# Side-chain swaps in a minibinder against bacterial flavin reductase

Target, bacterial flavin reductase: MGRFATGVTVVTSRHRGHDVALTVASMTSVSLDPLLLMVSLHDEARVLEGIEAGEPWGVSVLPASHRGLATWLGEPGRPLHNQLARVSHRRGEVVDVALIDDALAAFECRTFAVHPGGDHAVVLGEVVAVHASPTDAPALVHYRGALGELR

Starting binder: MLFTFETRSGHRLIFRVPDPSPEEIRFVDRALDEYRRNGIEDAAEAFLLLQGLAAALRARRRQ

In silico complex, binder last:
């Protein structure tokens, strides 16, 4: 599986009034009508708790310059509060979620469905807003357990 | 500056341009007006058009 190169995203949501975030390499598009994407999240992820409680969520597609925050937001054992205190972000335009600044693209989502997938949940999100910008920054890529870039 | 656009399917697109010149604002506004007139159906099509608009803006900024 490590030979399947992926983009890298940060999934954001709210949990008990706090922004929570997680680095995720499992995002993919699912449907154009309704407009759906999915992410696969470990059962114990803080963002999944918010999603299952009905909170909206965000997906920010990361440029290579964000390798450091991607590494940090992927680490286990991070505190429950202030996860984004040192991460530049803004609020969504439709739902109240953090979107990482300088992302290549970002999506604001409401949960369409959640399906069990072993020790993960398959979360389908209905996309309620799509963010774009004129950036040509190189993408952050996950390949064979390493973070690299694609121009 | 944020420019917004809604597809026929109701998807909201947000295009963020940092520090646009008045000429760049007019350029983006004209492009988005054309997209609205053509009745872009869904977000996937709109996103591709916005990527093209992004490339055009980058080219103008390099000149």
């Amino acid at each position: 599986m490590g030979r399947f190169a992926t983009g890298v995203t940060v999934v954001t949501s709210r949990h008990r009034g706090h922004d929570v975030a997680l680095t995720v390499a499992s995002m993919t598009s699912v449907s154009l009508d309704p407009l759906l994407l999915m992410v696969s999240l470990h059962d114990e992820a803080r963002v999944l708790e918010g999603i299952e409680a009905g909170e909206p969520w965000g997906v920010s597609v990361l440029p290579a310059s964000h390798r450091g925050l991607a590494t940090w937001l992927g680490e286990p054992g991070r505190p429950l509060h202030n996860q984004l205190a040192r991460v530049s972000h803004r609020r969504g335009e439709v739902v109240d979620v953090a979107l990482i600044d300088d992302a290549l693209a970002a999506f604001e989502c409401r949960t369409f469905a959640v399906h069990p997938g072993g020790d993960h949940a398959v979360v389908l999100g209905e996309v309620v807003a799509v963010h774009a910008s004129p950036t040509d920054a190189p993408a952050l890529v996950h390949y064979r357990g390493a973070l690299g870039e694609l121009r | 500056m944020l420019f917004t656009f809604e597809t026929r399917s109701g998807h909201r697109l947000i295009f963020r341009v940092p520090d646009p010149s008045p000429e760049e604002i007019r350029f983006v506004d004209r492009a988005l007006d054309e997209y609205r007139r053509n009745g872009i159906e869904d977000a996937a099509e709109a996103f591709l058009l916005l990527q093209g608009l992004a490339a055009a803006l980058r080219a103008r900024r390099r000149q």

All structures and binding effects here, however plausible, are computed rather than measured.

## Glu41→Lys and Phe47→Met

What follows a charge reversal in a binder loop and a lost ring in helix 2?

Result: Predicted affinity increases, and this mutant becomes the current lead. Met47 keeps the phenylalanine's contacts with target Val130 and Ala132 but loses Ala105. Neither residue at binder position 41 touches the target steadily, so the contacts leave the gain unexplained.

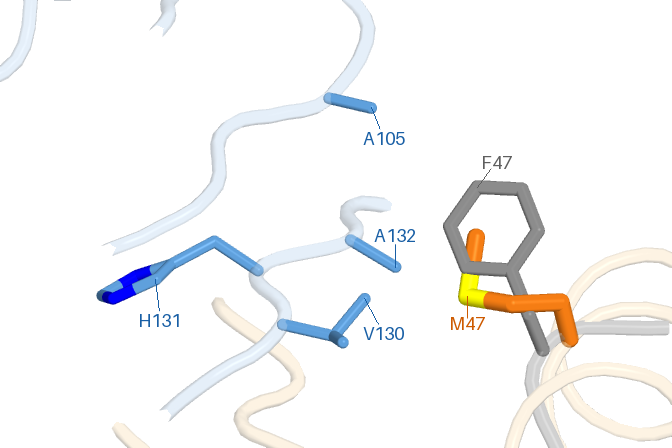
Phe47→Met, with the old side chain gray, the new one orange, and target Ala105, Val130 and Ala132 blue. Dashes in these pictures mark polar contacts in a single prediction; the text goes by what most predictions agree on, which may be fewer bonds.

## Phe15→Ile, Arg16→Gln and Ala44→Met

How do smaller side chains in strand 2 combine with a longer one in helix 2?

Result: Predicted affinity decreases. In the current lead, Phe15 lies against target residues 132–134, and Arg16 sits beside target Arg90. Glutamine would remove that like-charge pairing, but the mutant cannot be placed reliably, leaving its contacts unknown.

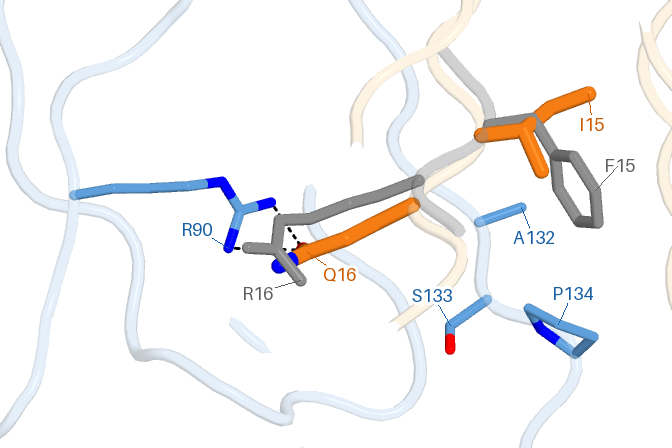
Phe15→Ile and Arg16→Gln near target Arg90, Ala132 and Pro134.

## Ala44→Val and Arg58→Met

What if helix 2 becomes more hydrophobic?

Result: Predicted affinity is essentially unchanged, so the current lead stays. Val44 fits more closely against target Leu32, while Met58 gives up a salt bridge to target Asp136 and a hydrogen bond to Pro134's backbone. Gains and losses may cancel.

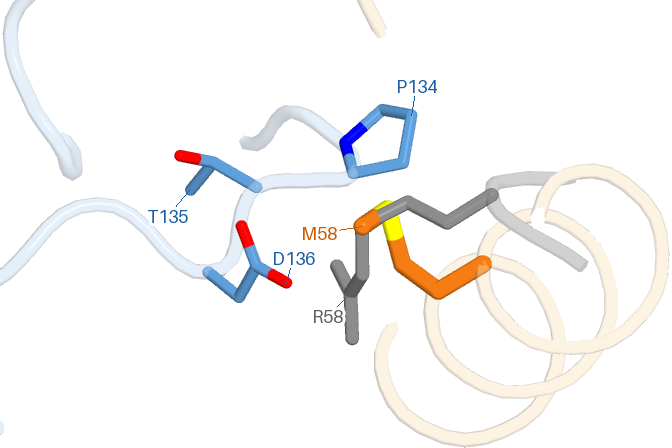
Arg58→Met beside target Pro134, Thr135 and Asp136.

## Phe15→Ile, Met47→Gly and Leu57→Glu

What does removing hydrophobic bulk from strand 2 and helix 2 do?

Result: It decreases predicted affinity. The original residues cover target Val130, Ala132 and Pro134. Lost packing is a plausible cause, though the new binding geometry is uncertain.

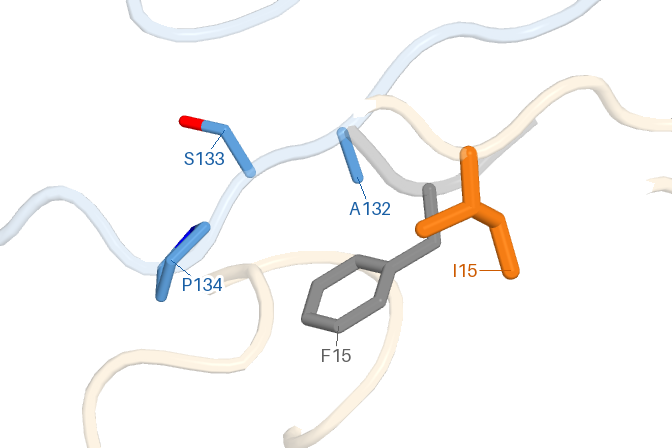
Phe15→Ile, overlaid on the earlier pose, with target Ala132, Ser133 and Pro134.

## Phe15→Tyr, Pro18→Ala, Ala54→Gln and Arg58→Gln

How do swaps across strand 2, the following loop and helix 2 fare?

Result: Together they decrease predicted affinity. All four original residues touch target Pro134, so the fit around its ring may suffer. No dependable arrangement emerges to confirm this.

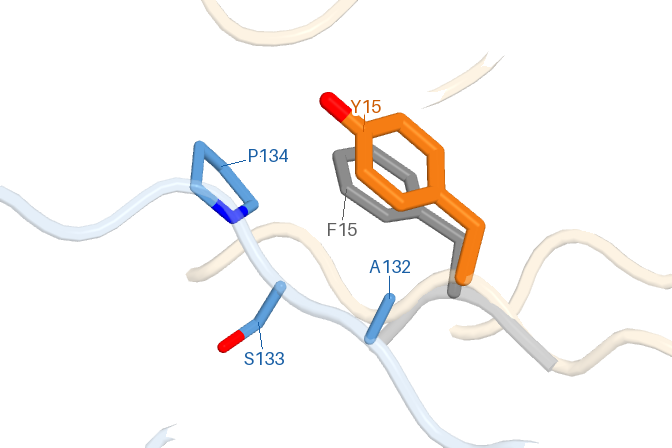
Phe15→Tyr beside target Ala132, Ser133 and Pro134.

## His11→Gln

What happens when an amide replaces a ring in strand 2?

Result: Predicted affinity increases, and Gln11 joins the current lead. Like histidine, it rests against target Leu35, while binder Arg12 gains a backbone hydrogen bond to target Val128. The flexible glutamine may let the binder and target strands pair further.

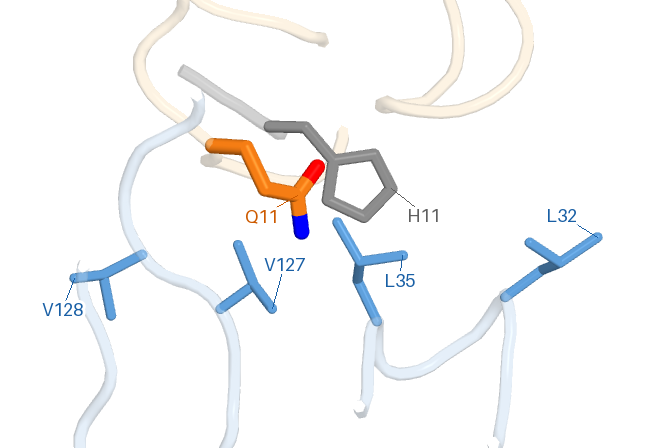
His11→Gln among target Leu32, Leu35, Val127 and Val128.

## Ile14→Trp and Ala44→Met

How does extra bulk in strand 2 and helix 2 affect binding?

Result: Predicted affinity decreases sharply. Binder Ile14 lies against target Glu93 and His131, its backbone bonded to Val130 and Ala132, while binder Ala44 meets target Leu32. Either replacement could crowd its site, but the mutant's placement is unresolved.

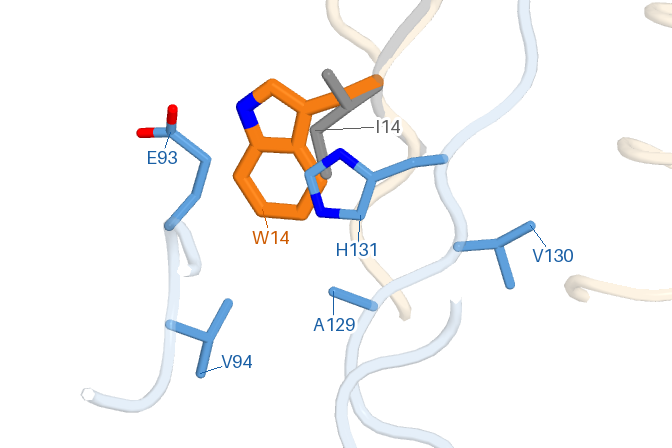
Ile14→Trp near target Glu93, Val130 and His131.

## Leu2→Phe and Arg12→Gln

What comes of adding a ring to strand 1 and removing a charge from strand 2?

Result: The pair decreases predicted affinity. Beforehand, Leu2 touches target Glu93, and Arg12 touches target Val94 while pairing with the backbone of Val128 and Val130. Without a trustworthy mutant complex, the cause stays open.

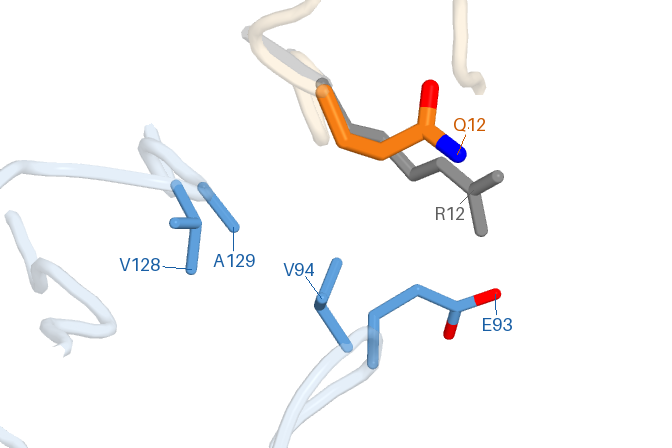
Arg12→Gln beside target Val94, Val128 and Ala129.

## Ile14→Gln, Phe15→Tyr, Ala54→Val and Arg62→Asn

What if strand 2 turns more polar while helix 2 also changes?

Result: A large decrease in predicted affinity follows. The new contacts are uncertain, but polar groups may disturb packing along target His131 to Pro134. Neutral asparagine also cannot keep Arg62's salt bridge to target Asp136.

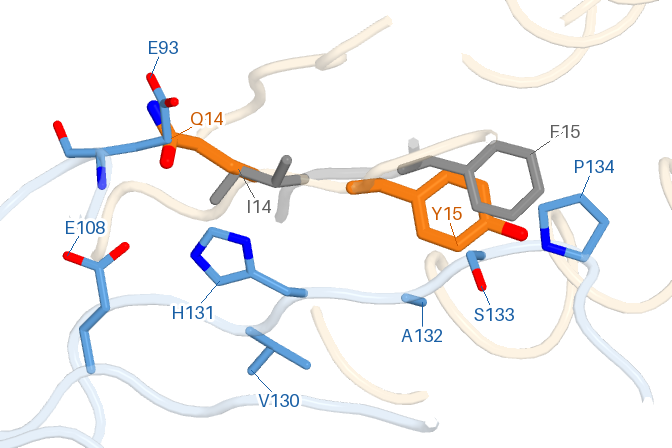
Ile14→Gln and Phe15→Tyr, overlaid on the earlier pose, near target Glu93, His131 and Pro134.

## Pro18→Glu, Ala44→Ser, Leu50→Ala and Leu57→Ala

How does a loop charge combine with a less hydrophobic helix 2?

Result: Predicted affinity decreases steeply. Binder Pro18 and Leu57 had touched target Pro134, and binder Leu50 had grazed target Ala132. Shortening both leucines may undermine the helix's packing, although the mutant has no clear docking position.

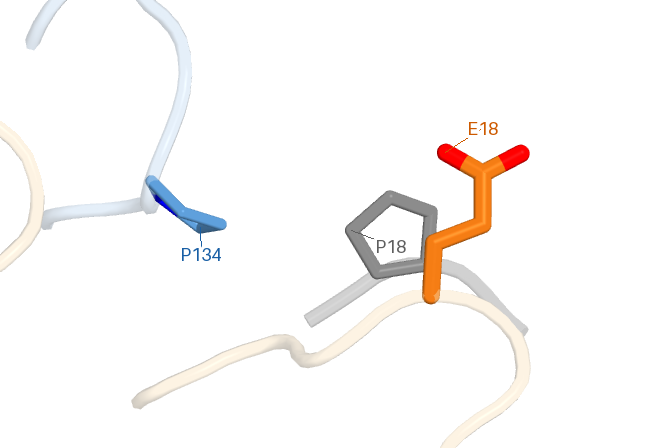
Pro18→Glu, superimposed on the earlier pose, beside target Pro134.

## Leu57→Pro

What does proline do within helix 2?

Result: It decreases predicted affinity. Leu57 leans on target Pro134, whereas its replacement cannot be located with confidence. Proline lacks the backbone hydrogen that helices use for bonding, so it may distort the helix as well as remove packing.

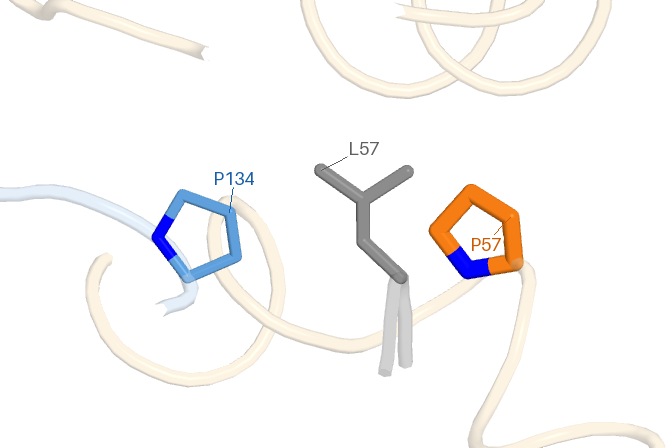
Leu57→Pro, overlaid on the earlier pose, with target Pro134.

## Ala43→Gly, Met47→Lys and Leu50→Phe

What follows from redistributing bulk and adding charge along helix 2?

Result: Predicted affinity decreases. Gly43 loosens contact with target Leu35, and Lys47 loses target Val130, although Phe50 now reaches that valine and Ala132. This hydrophobic patch probably suits a charged side chain poorly.

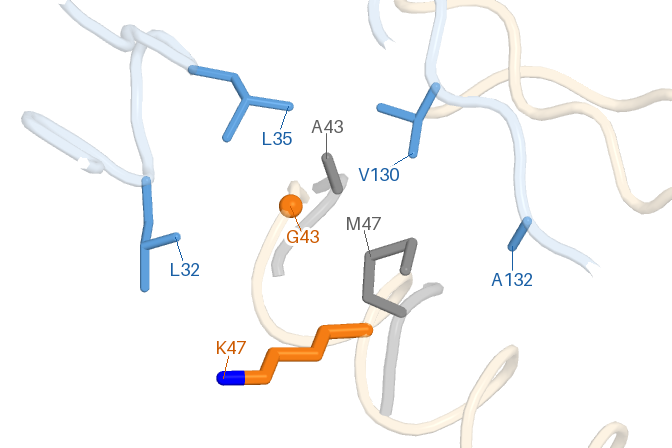
Ala43→Gly and Met47→Lys near target Leu32, Leu35 and Val130.

## Ile14→Phe, Phe15→Asn, Ala54→Leu and Leu57→Met

What if strand 2's aromatic ring moves one position and helix 2 is reshaped?

Result: The decrease in predicted affinity is large. With no reliable model of this complex, one inference is that Phe14 crowds target His131 while Asn15 leaves target Pro134 poorly covered. The helix swaps, also beside that proline, may contribute.

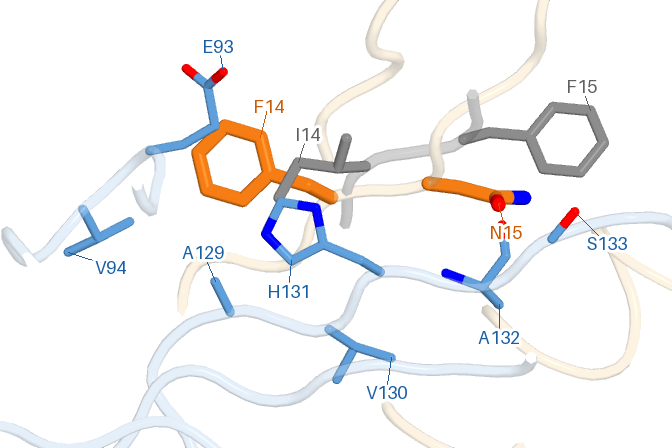
Ile14→Phe and Phe15→Asn near target Glu93, His131 and Ala132.

## Pro18→Tyr, Ala43→Val and Ala54→Trp

How do larger residues fare in the loop and helix 2?

Result: Predicted affinity decreases markedly. Compact Pro18 and Ala54 adjoin target Pro134, and Ala43 adjoins target Leu35. Their replacements may not fit, though how this mutant would sit is unclear.

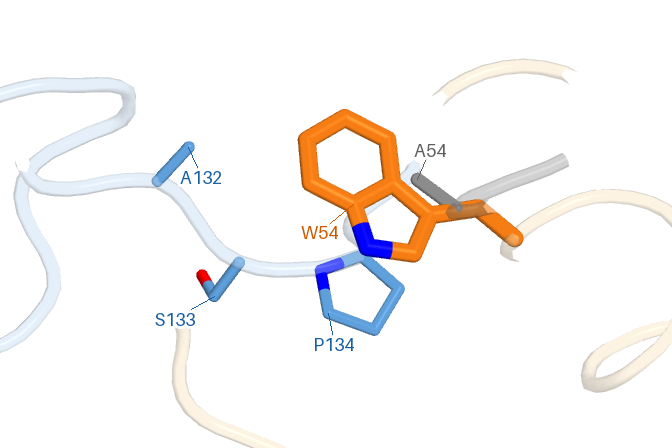
Ala54→Trp beside target Ala132, Ser133 and Pro134.

## Leu2→Tyr and Pro18→Glu

What do a phenol in strand 1 and an acid in the loop bring?

Result: They decrease predicted affinity. Tyr2 trades packing against target Glu93 for a hydrogen bond to Arg90, and Glu18 loses contact with target Pro134. The new bond may not repay the lost packing.

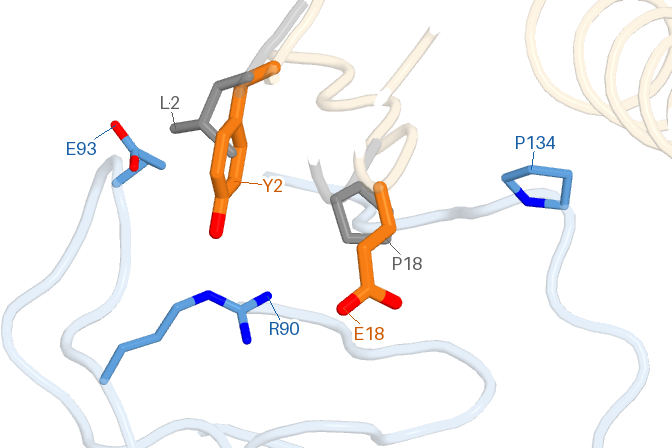
Leu2→Tyr and Pro18→Glu with target Arg90, Glu93 and Pro134.

## Phe15→Glu

What happens when an acid replaces strand 2's phenylalanine?

Result: This swap alone greatly decreases predicted affinity. Phe15 covers target Ala132, Ser133 and Pro134, and no convincing binding mode is found with glutamate. The likely costs are a lost ring against proline and a charge in a largely nonpolar site.

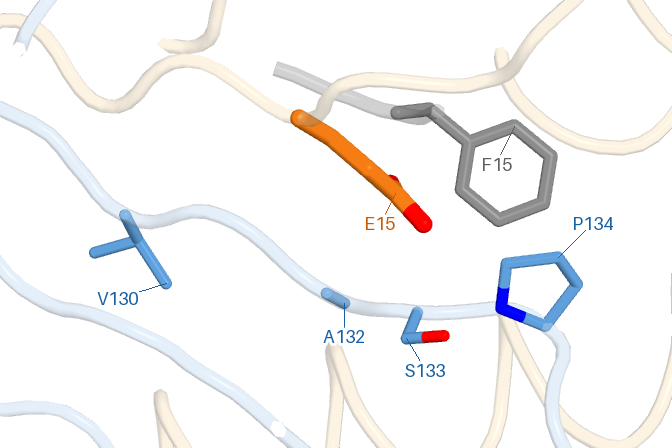
Phe15→Glu near target Ala132, Ser133 and Pro134.

## Leu13→Ala, Ile14→Val and Met47→Phe

How does a slimmer strand 2 combine with phenylalanine's return to helix 2?

Result: Predicted affinity increases greatly, and all three swaps enter the current lead. Phe47 reaches target Ala105 and Phe107 as well as Val130. Ala13 largely withdraws from that valine, while Val14 preserves isoleucine's contacts. Binder Lys41 also gains a salt bridge to target Asp33.

Trimming binder position 13 may make room for the ring, which could explain why Phe47 was dispensable earlier. No mutant isolates this effect.

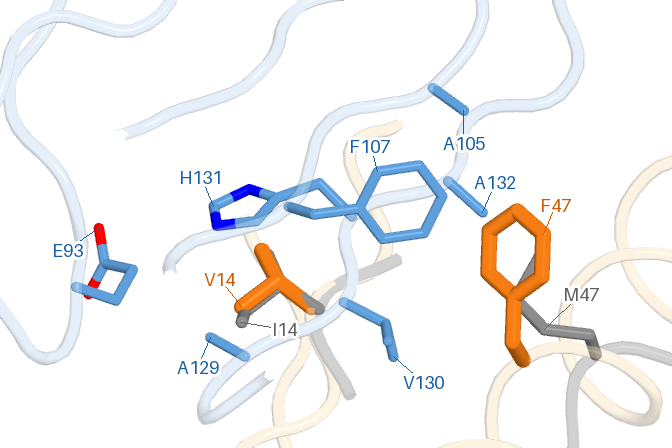
Ile14→Val and Met47→Phe among target Ala105, Phe107, Val130 and His131.

## Gln11→Leu, Arg16→Lys, Ala54→Gly and Arg58→Lys

What do leucine, glycine and two lysines do across strand 2 and helix 2?

Result: Predicted affinity decreases strongly. Leu11 spreads beyond target Val128 to Leu35 and Val130, and Lys58 forms a salt bridge with target Asp136. However, binder Val17 and Pro18 leave target Pro134, Gly54 only grazes it, and the bonds to target Asp33 and Thr135 disappear. These losses may outweigh the added contacts.

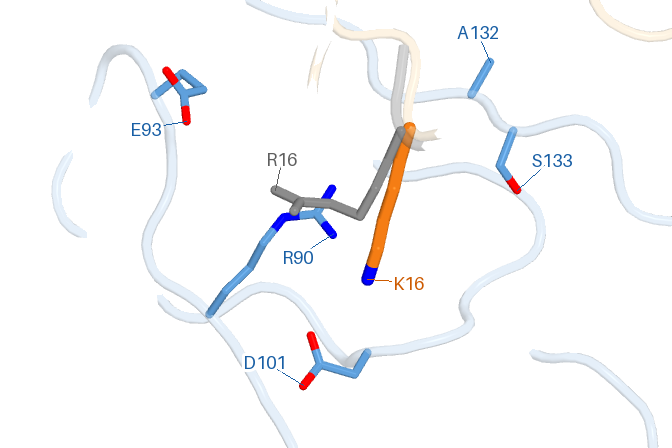
Arg16→Lys near target Arg90, Glu93 and Ala132.

## Thr4→Ser, Ser9→Arg, Pro18→Glu and Ala59→Glu

What if the loops and helix 2 gain charges while strand 1 loses a methyl group?

Result: Predicted affinity increases, making this the current lead. Arg9 forms a new salt bridge with target Asp33, and Glu18 leaves target Pro134 to brush Arg90. Binder positions 4 and 59 make no lasting contact before or after. The bridge is a plausible contributor, though it is not tested alone.

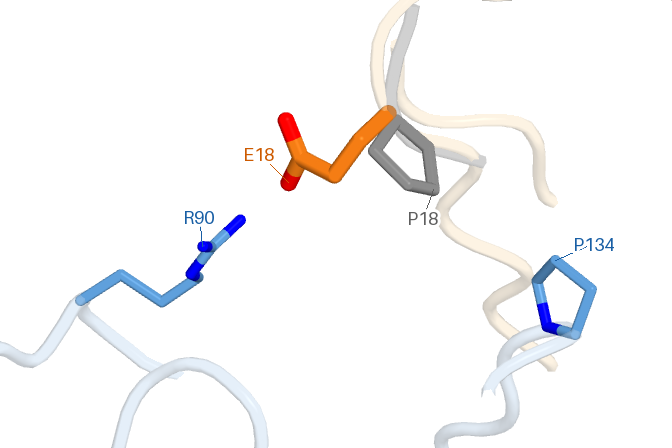
Pro18→Glu with target Arg90 and Pro134.

## The swaps carried forward

The best design overall is this last mutant: MLFSFETRRGQRAVFRVEDPSPEEIRFVDRALDEYRRNGIKDAAEAFLLLQGLAAALRERRRQ

It carries Thr4→Ser, Ser9→Arg, His11→Gln, Leu13→Ala, Ile14→Val, Pro18→Glu, Glu41→Lys and Ala59→Glu, with Phe47 restored. Its predicted affinity is far above the starting binder's, and its interface is modelled with confidence.

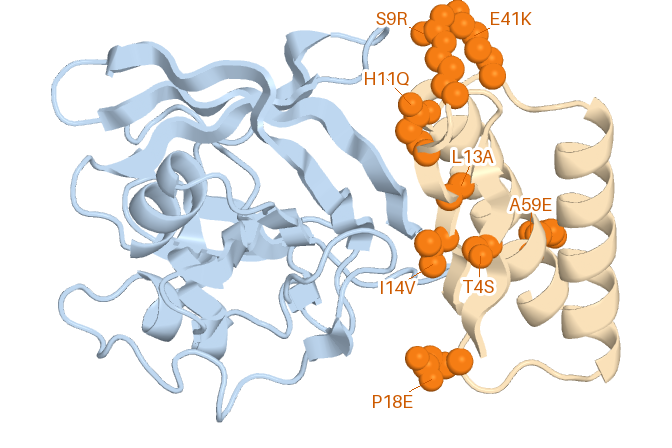
The final complex, with the target pale blue, the binder pale orange and changed side chains as orange spheres.

## What this target wants from a binder

The predictions favor a binder strand whose positions 12, 14 and 16 pair with the backbone of target Val128, Val130 and Ala132. Along it, they prefer glutamine at 11, a compact branched residue at 14 and phenylalanine at 15.

They also favor binder Phe47, together with a small residue at 13, against target Ala105, Phe107 and Val130. Binder Phe15, Val17, Leu57 and Arg58 surround target Pro134, and a positive loop residue near target Asp33 appears useful.

Predicted affinity decreases with an acid at binder position 15 or proline at 57. Aromatic bulk at 14, larger residues at 54, and lysine or glycine at 47 also look best avoided, though that evidence comes only from combined swaps.